User: The target is an archaeal GAF domain-containing protein, possibly just one domain of it. Where does the nanobody sit?

Target sequence: MDLKEFARSQMQAACQYLKEKNPKYDWVGFYVLEHGKLKLEAFVGEKTDHVEINLGDGLCSLAVLKNDIVNEYDVKSNPKYLACFPSTQSEIVVPVRYQGEPIGEIDIDSDKKAAFSKEDEAMLSSIADLMAPLVHEFFVK

Starting nanobody: QVQLVESGGGLVQAGGSLRLSCAASGSILSKNYVGWYRQAPGKQRELVAAIGPFGIIDYADSVKGRFTLSRDNAKNTVYLQMNSLKPEDTAVYYCNVLLDRGYWGQGTQVTVSS

Structure prediction before any mutation:
Amino acid sequence: MDLKEFARSQMQAACQYLKEKNPKYDWVGFYVLEHGKLKLEAFVGEKTDHVEINLGDGLCSLAVLKNDIVNEYDVKSNPKYLACFPSTQSEIVVPVRYQGEPIGEIDIDSDKKAAFSKEDEAMLSSIADLMAPLVHEFFVK
Amino acid sequence: QVQLVESGGGLVQAGGSLRLSCAASGSILSKNYVGWYRQAPGKQRELVAAIGPFGIIDYADSVKGRFTLSRDNAKNTVYLQMNSLKPEDTAVYYCNVLLDRGYWGQGTQVTVSS
């Protein structure tokens, strides 16, 4: 069994689970931080050109650099927003941390403004914590 | 410390079936990545089936279509149903949390005669 492919399948499963349980989550992606870049390893939704993001670009980069959740209620009013889809109205980015350090992130776009509540933040943080050891073991090294 | 107990092995003729069980205390199996490994004499231990906390299962190519992993969260138990067994499946079978490398149980011997 290829353990990196198993790990990627679990990232894909997490994305699918989130989208199926939350109709307002219009795109769900999982990025891994490798050599200073965010690489898209799994997603559910429309295909994006942002499969590799340099640190410094967009809300995904901001979440890593601040090591904190970025919950943007209205992306159209945010100058740091890197547009993936014209329909997106809000975005949440939740860092995946191992031993306090960011090693990846869960990125969710919604076509609704202010789609992500404090309850969404807490649930997404729990998913990120569950994924962190797998990401650390098989991607970050 | 995680303690996992394997059971259900035995001697079976080729083409036969066995069901292995992996039991743990608490809810450890439902909150972790759990794998079934096997080790034949003189071979390295290999992962043959694994399940994640979202219920996604993957198999080694050598056992796909013959082995079925399942989990009963109420009993904190993971099962490996092994069908169409071959002599090449002869090994000691272990279960473990995929990312925990500190403890291995005794395993359960599976012997498939031709």
């Amino acid at each position: 069994m290829d353990l990196k492919e198993f790990a990627r399948s679990q990232m894909q499963a997490a994305c699918q689970y989130l989208k199926e349980k939350n109709p307002k989550y219009d795109w769900v992606g999982f990025y891994v931080l490798e050599h200073g870049k965010l690489k898209l390893e799994a997603f559910v939704g429309e295909k994006t050109d942002h499969v590799e993001i340099n640190l410094g670009d967009g809300l995904c980069s901001l979440a890593v650099l601040k090591n904190d959740i970025v919950n943007e209620y209205d992306v159209k009013s945010n100058p740091k927003y890197l547009a993936c889809f014209p329909s997106t109205q809000s975005e949440i980015v939740v860092p995946v941390r191992y031993q306090g350090e960011p090693i990846g992130e869960i990125d969710i776009d919604s076509d609704k403004k202010a789609a992500f509540s404090k309850e969404d933040e807490a649930m997404l943080s729990s998913i990120a914590d569950l994924m962190a050891p797998l990401v650390h073991e098989f991607f970050v090294k | 410390q995680v303690q996992l107990v394997e059971s259900g092995g035995g001697l079976v003729q080729a083409g036969g079936s066995l069901r292995l069980s992996c039991a743990a205390s608490g809810s450890i199996l439902s909150k972790n990545y759990v794998g079934w490994y096997r080790q034949a004499p003189g071979k390295q231990r290999e992962l043959v089936a694994a399940i994640g906390p979202f219920g996604i299962i993957d198999y080694a190519d050598s056992v796909k279509g013959r082995f079925t992993l399942s989990r009963d969260n109420a009993k904190n138990t993971v099962y490996l149903q092994m069908n169409s067994l071959k002599p090449e499946d002869t090994a000691v079978y272990y279960c473990n949390v995929l990312l925990d490398r500190g403890y291995w149980g005794q395993g359960t011997q599976v012997t498939v005669s031709s």

Reply: On a largely hydrophobic helical surface. The target contributes L3, F6, S9, Q10, A13, A14 and Y17 near its N-terminus, I127, L130, M131 and L134 near its C-terminus, and the loop residue M1. Numbering runs sequentially along each chain, without an antibody scheme. All structures and binding effects here are computed, not measured.

User: Each variant is built on the best design so far, the baseline, and compared with it. What do the nanobody swaps Y33L and F54Y do?

Reply: Predicted affinity is about unchanged, so the baseline stays. In CDR1, L33 meets the same target residues as the tyrosine: F6, Q10 and L134. In CDR2, Y54 keeps the target's A14 and Y17 and adds A13, but loses I127 and L130. The two swaps could be neutral or could offset each other.

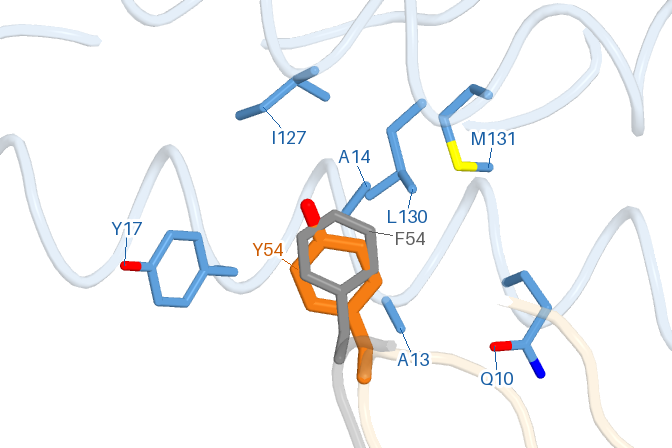
F54Y, with the old side chain in gray, the new one in orange and target residues, including A13, A14, Y17, I127 and L130, in blue. Here and below, any dashes link polar atoms that lie close in one sampled model; the text counts only contacts that most of the models share.

User: What about A50K?

Reply: It is disfavored by the calculation. A50, in CDR2, lies against the target's M1 and F6, whereas the lysine variant cannot be placed reliably. A long, charged side chain probably fits badly in that nonpolar spot.

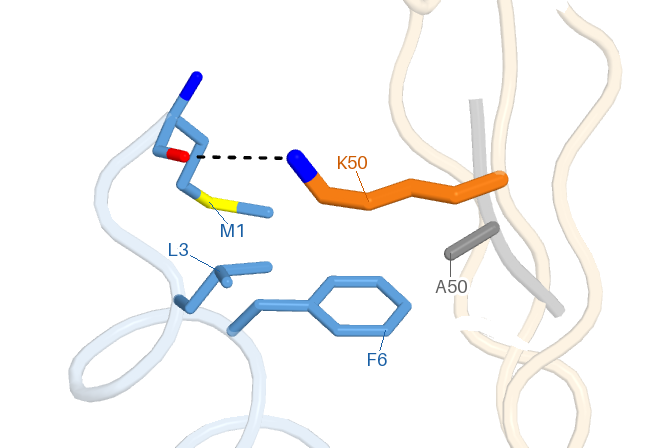
A50K beside the target's M1, L3 and F6.

User: And Y33F by itself?

Reply: Predicted affinity increases, making this the new baseline. The ring keeps the target's Q10 and L134, gives up F6 and gains L130 and M131, while the nanobody's F54 picks up A13. Removing the hydroxyl plausibly lets the ring settle among these hydrophobic side chains without burying a polar group.

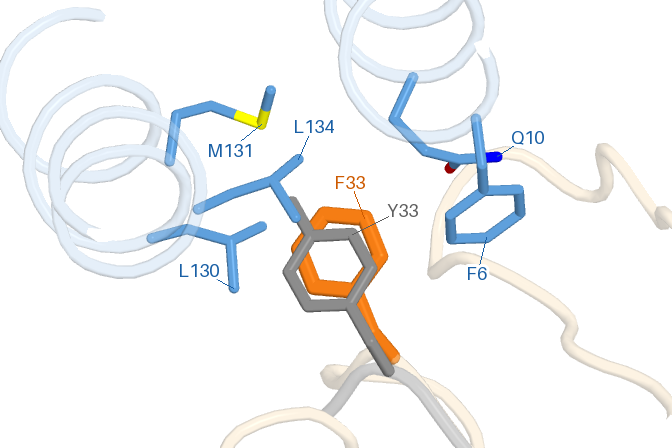
Y33F with the target's F6, Q10, L130, M131 and L134.

User: How does G52N fare?

Reply: It is predicted to weaken binding sharply. G52, in CDR2, only grazes the target's Q10, and with asparagine no dependable binding arrangement emerges. The loop may need glycine's backbone freedom, or may have no room for a side chain.

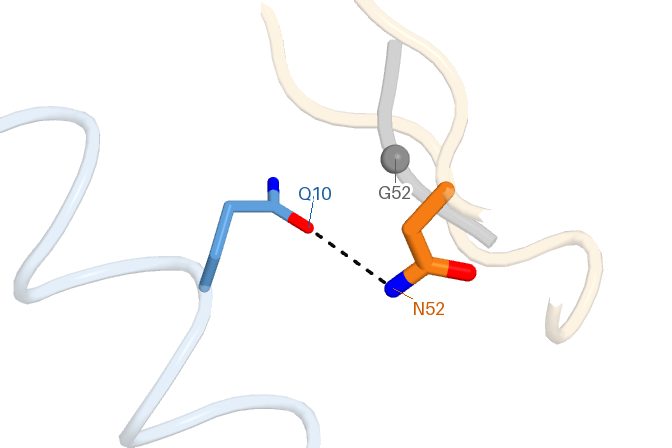
G52N next to the target's Q10.

User: What happens with P53S and I56L?

Reply: That variant is a much poorer predicted binder. In the baseline's CDR2, P53 touches the target's L130, while I56 touches A13 and hydrogen-bonds to Q10 through its backbone. The variant's placement is uncertain. Losing proline's rigidity or isoleucine's branching near the backbone could unsettle the loop, but the effects cannot be separated.

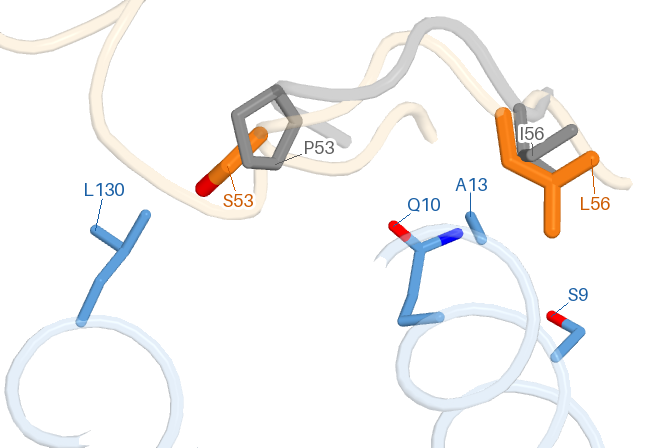
I56L and P53S with the target's S9, Q10, A13 and L130.

User: And F33L with G52D?

Reply: The pair is predicted to destabilize the complex greatly. It replaces the ring that meets the target's Q10, L130, M131 and L134, and puts a charge where glycine skims Q10. No trustworthy model of the complex results. I suspect G52D more, since leucine at 33 is tolerated alongside F54Y and G52N fares badly alone.

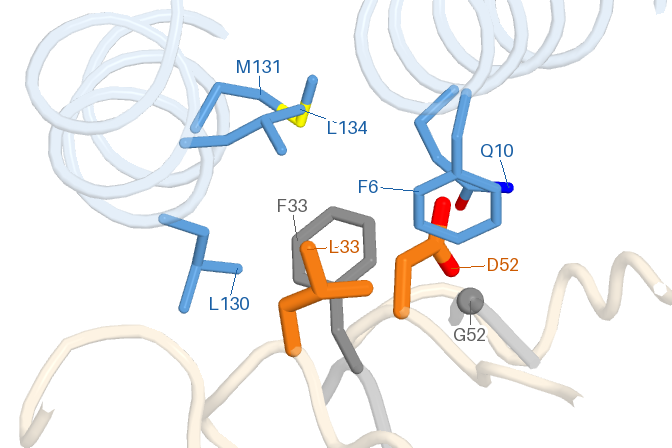
F33L and G52D with the target's F6, Q10, L130, M131 and L134.

User: What does D58L do?

Reply: Predicted affinity decreases steeply. D58, in CDR2, rests against the target's M1 and F6. Leucine might seem a natural partner for those nonpolar residues, yet the variant finds no well-defined position on the target. Its bulk may be the problem.

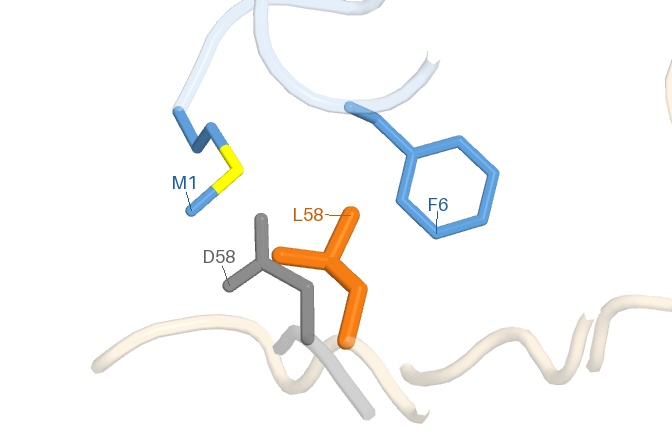
D58L beside the target's M1 and F6.

User: How about F54W with I56V?

Reply: Together they are predicted to strengthen binding, and both enter the baseline. W54 retains the target's A13, A14, Y17 and L130 and also reaches I127 and M131. V56 keeps the backbone hydrogen bond to Q10, and its other contact shifts from A13 to Q10. The larger ring spanning both helices is an appealing explanation, though the valine may contribute.

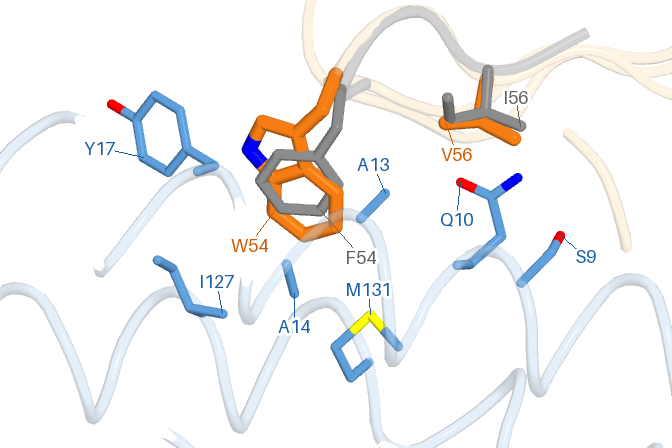
F54W and I56V with the target's Q10, A13, A14, Y17, I127 and M131.

User: What follows from W54F and D58T?

Reply: The result is a poorer predicted binder. F54 loses the target's I127 and M131, while T58 meets M1 and F6 as the aspartate does. The nanobody also loses A50's contact with M1 and V56's hydrogen bond to Q10. This fits a benefit from the larger ring, but threonine could share the blame.

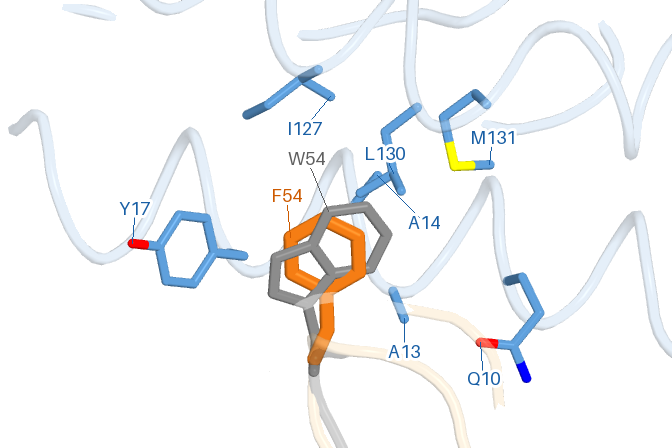
W54F with the target's A13, A14, Y17, I127, L130 and M131.

User: And I51N with P53V?

Reply: The calculation disfavors them. Position 51 in CDR2 brushes the target's F6 either way, and V53 meets L130 as proline does. The nanobody's framework residue L47 gains L3, while V56 loses its packing against Q10. These small shifts explain little, though either swap might loosen the loop.

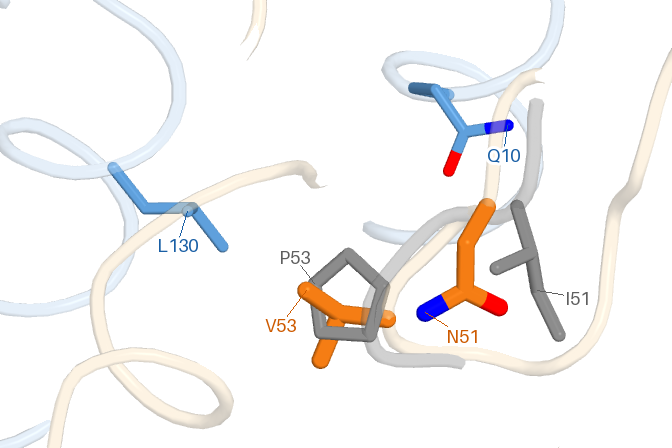
P53V and I51N with the target's Q10 and L130.

User: What if F33Y puts the tyrosine back?

Reply: Predicted affinity decreases by a large margin. The tyrosine keeps the target's F6, Q10 and L134 but loses L130 and M131, and the nanobody's V56 no longer nestles against Q10. This mirrors Y33F: in two backgrounds, the hydroxyl appears to keep the ring away from the same hydrophobic pair.

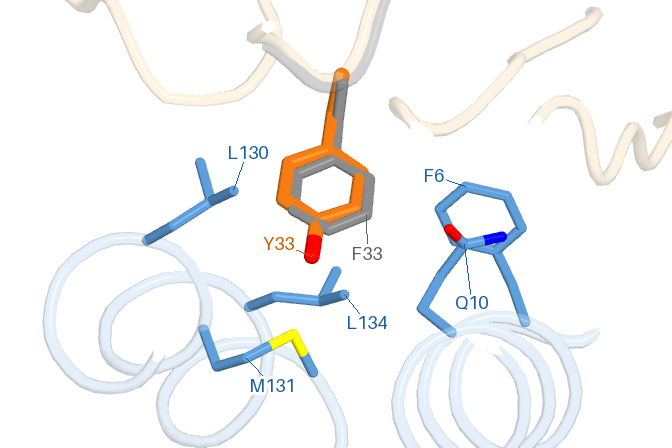
F33Y with the target's F6, Q10, L130, M131 and L134.

User: How do G52P and V56T fare?

Reply: They are strongly disfavored by the calculation. In the baseline, G52 lightly touches the target's F6 and Q10, and V56 both contacts and hydrogen-bonds to Q10. The variant's docking is too uncertain to read. Proline restricts the backbone and threonine adds polarity. Either could matter, although every variant so far lacking G52 fares badly.

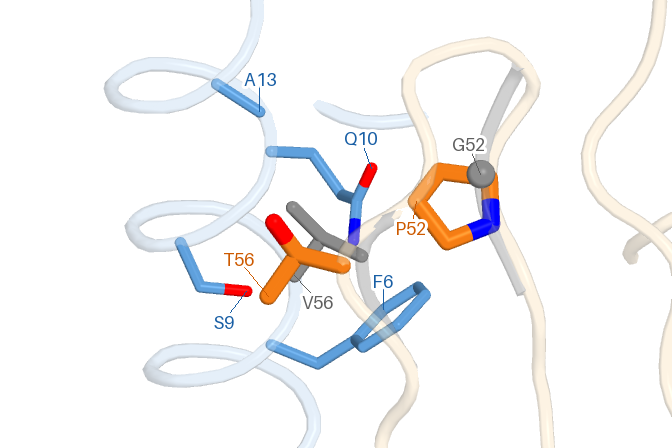
V56T and G52P, laid onto the earlier design's pose, with the target's F6, S9, Q10 and A13.

User: What about N32S with D58G?

Reply: This pair is predicted to stabilize the complex and is carried into the baseline. Position 32 in CDR1 is only marginally in touch with the target's L130, before and after. G58 has just slight contact with M1 and F6, and the framework's A60 now meets M1. P53 and W54 both lose L130. Removing the aspartate may let the nanobody settle closer to M1, but neither swap is isolated.

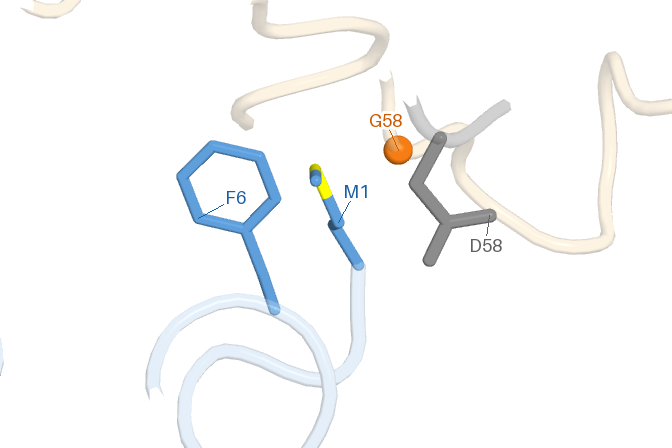
D58G beside the target's M1 and F6.

User: And F33V with L98M?

Reply: Binding is predicted to weaken greatly. V33 reaches only the target's F6, abandoning Q10, L130, M131 and L134. In CDR3, M98 leaves F6 and merely skirts P133, L134, E137 and F138. The nanobody's L47 and A60 lose M1, and V56 loses its hydrogen bond, although L47 gains L3 and W54 regains L130. Valine seems too short to replace the ring, but methionine may also disturb the fit.

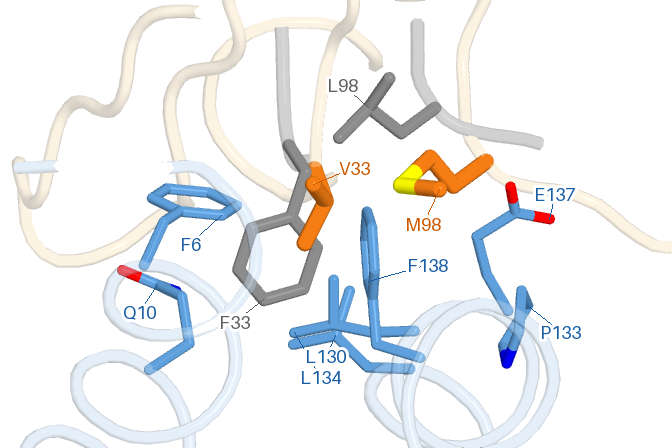
F33V and L98M with the target's F6, Q10, L130, P133, L134, E137 and F138.

User: What does A50V do?

Reply: It makes a far poorer predicted binder. Valine keeps the target's F6 and adds M1, but the nanobody's A60 loses M1 and V56 loses A13. As with lysine, the larger side chain probably crowds this spot, so a local gain costs contacts elsewhere.

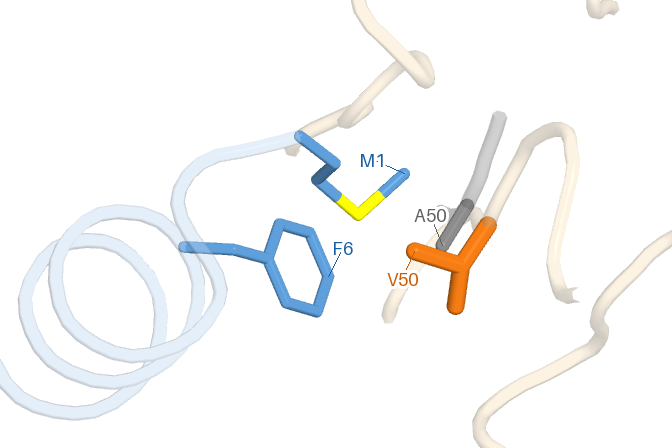
A50V beside the target's M1 and F6.

User: How about I57T and D100N?

Reply: Predicted affinity stays about level, and the baseline is kept. Position 57 in CDR2 only brushes the target's F6 with either side chain, and position 100 in CDR3 has no persistent target contact. Both appear peripheral.

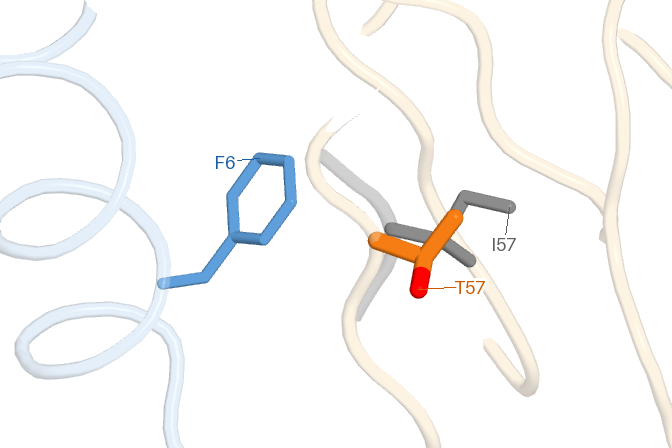
I57T near the target's F6.

User: And A50S with Y59D?

Reply: They are predicted to destabilize the complex substantially. S50 still meets the target's F6, and position 59 remains at the fringe of M1. The nanobody's A60 loses M1, while L47 gains L3 and both P53 and W54 regain L130. The contacts do not explain so large a drop. A hydroxyl against F6 or the loss of tyrosine's support within the nanobody could be responsible.

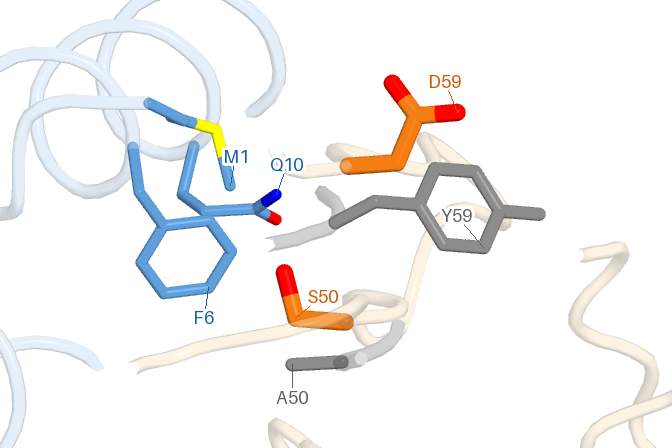
A50S and Y59D with the target's M1, F6 and Q10.

User: Which design comes out best overall?

Reply: The one carrying N32S, Y33F, F54W, I56V and D58G. It is a far better predicted binder than the start, and its interface is modelled with confidence.

Final nanobody: QVQLVESGGGLVQAGGSLRLSCAASGSILSKSFVGWYRQAPGKQRELVAAIGPWGVIGYADSVKGRFTLSRDNAKNTVYLQMNSLKPEDTAVYYCNVLLDRGYWGQGTQVTVSS

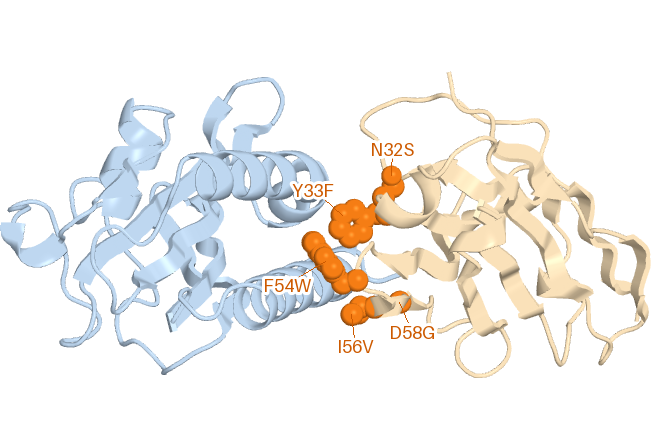
The whole final complex, with the target in pale blue, the nanobody in pale orange and the side chains that differ from the start as orange spheres.

User: So what does this target want from a binder?

Reply: The predictions favor two aromatic anchors. Phenylalanine at nanobody position 33 meets the target's Q10, L130, M131 and L134, and is the best-supported choice. Tryptophan at 54 covers A13, A14, Y17 and M131. It is favored together with V56, which contacts Q10 and A13 and makes the backbone hydrogen bond to Q10.

Around the target's M1 and F6, the predictions favor nonpolar contacts with little crowding. The nanobody's A50 and L98 meet F6, L47 and A60 meet M1, and glycine at 58 is favored in combination with S32.

They argue against tyrosine at 33, anything larger than alanine at 50, leucine at 58 and replacing G52. Keeping I51, P53, Y59 and L98 also looks prudent, although each is changed only alongside another swap.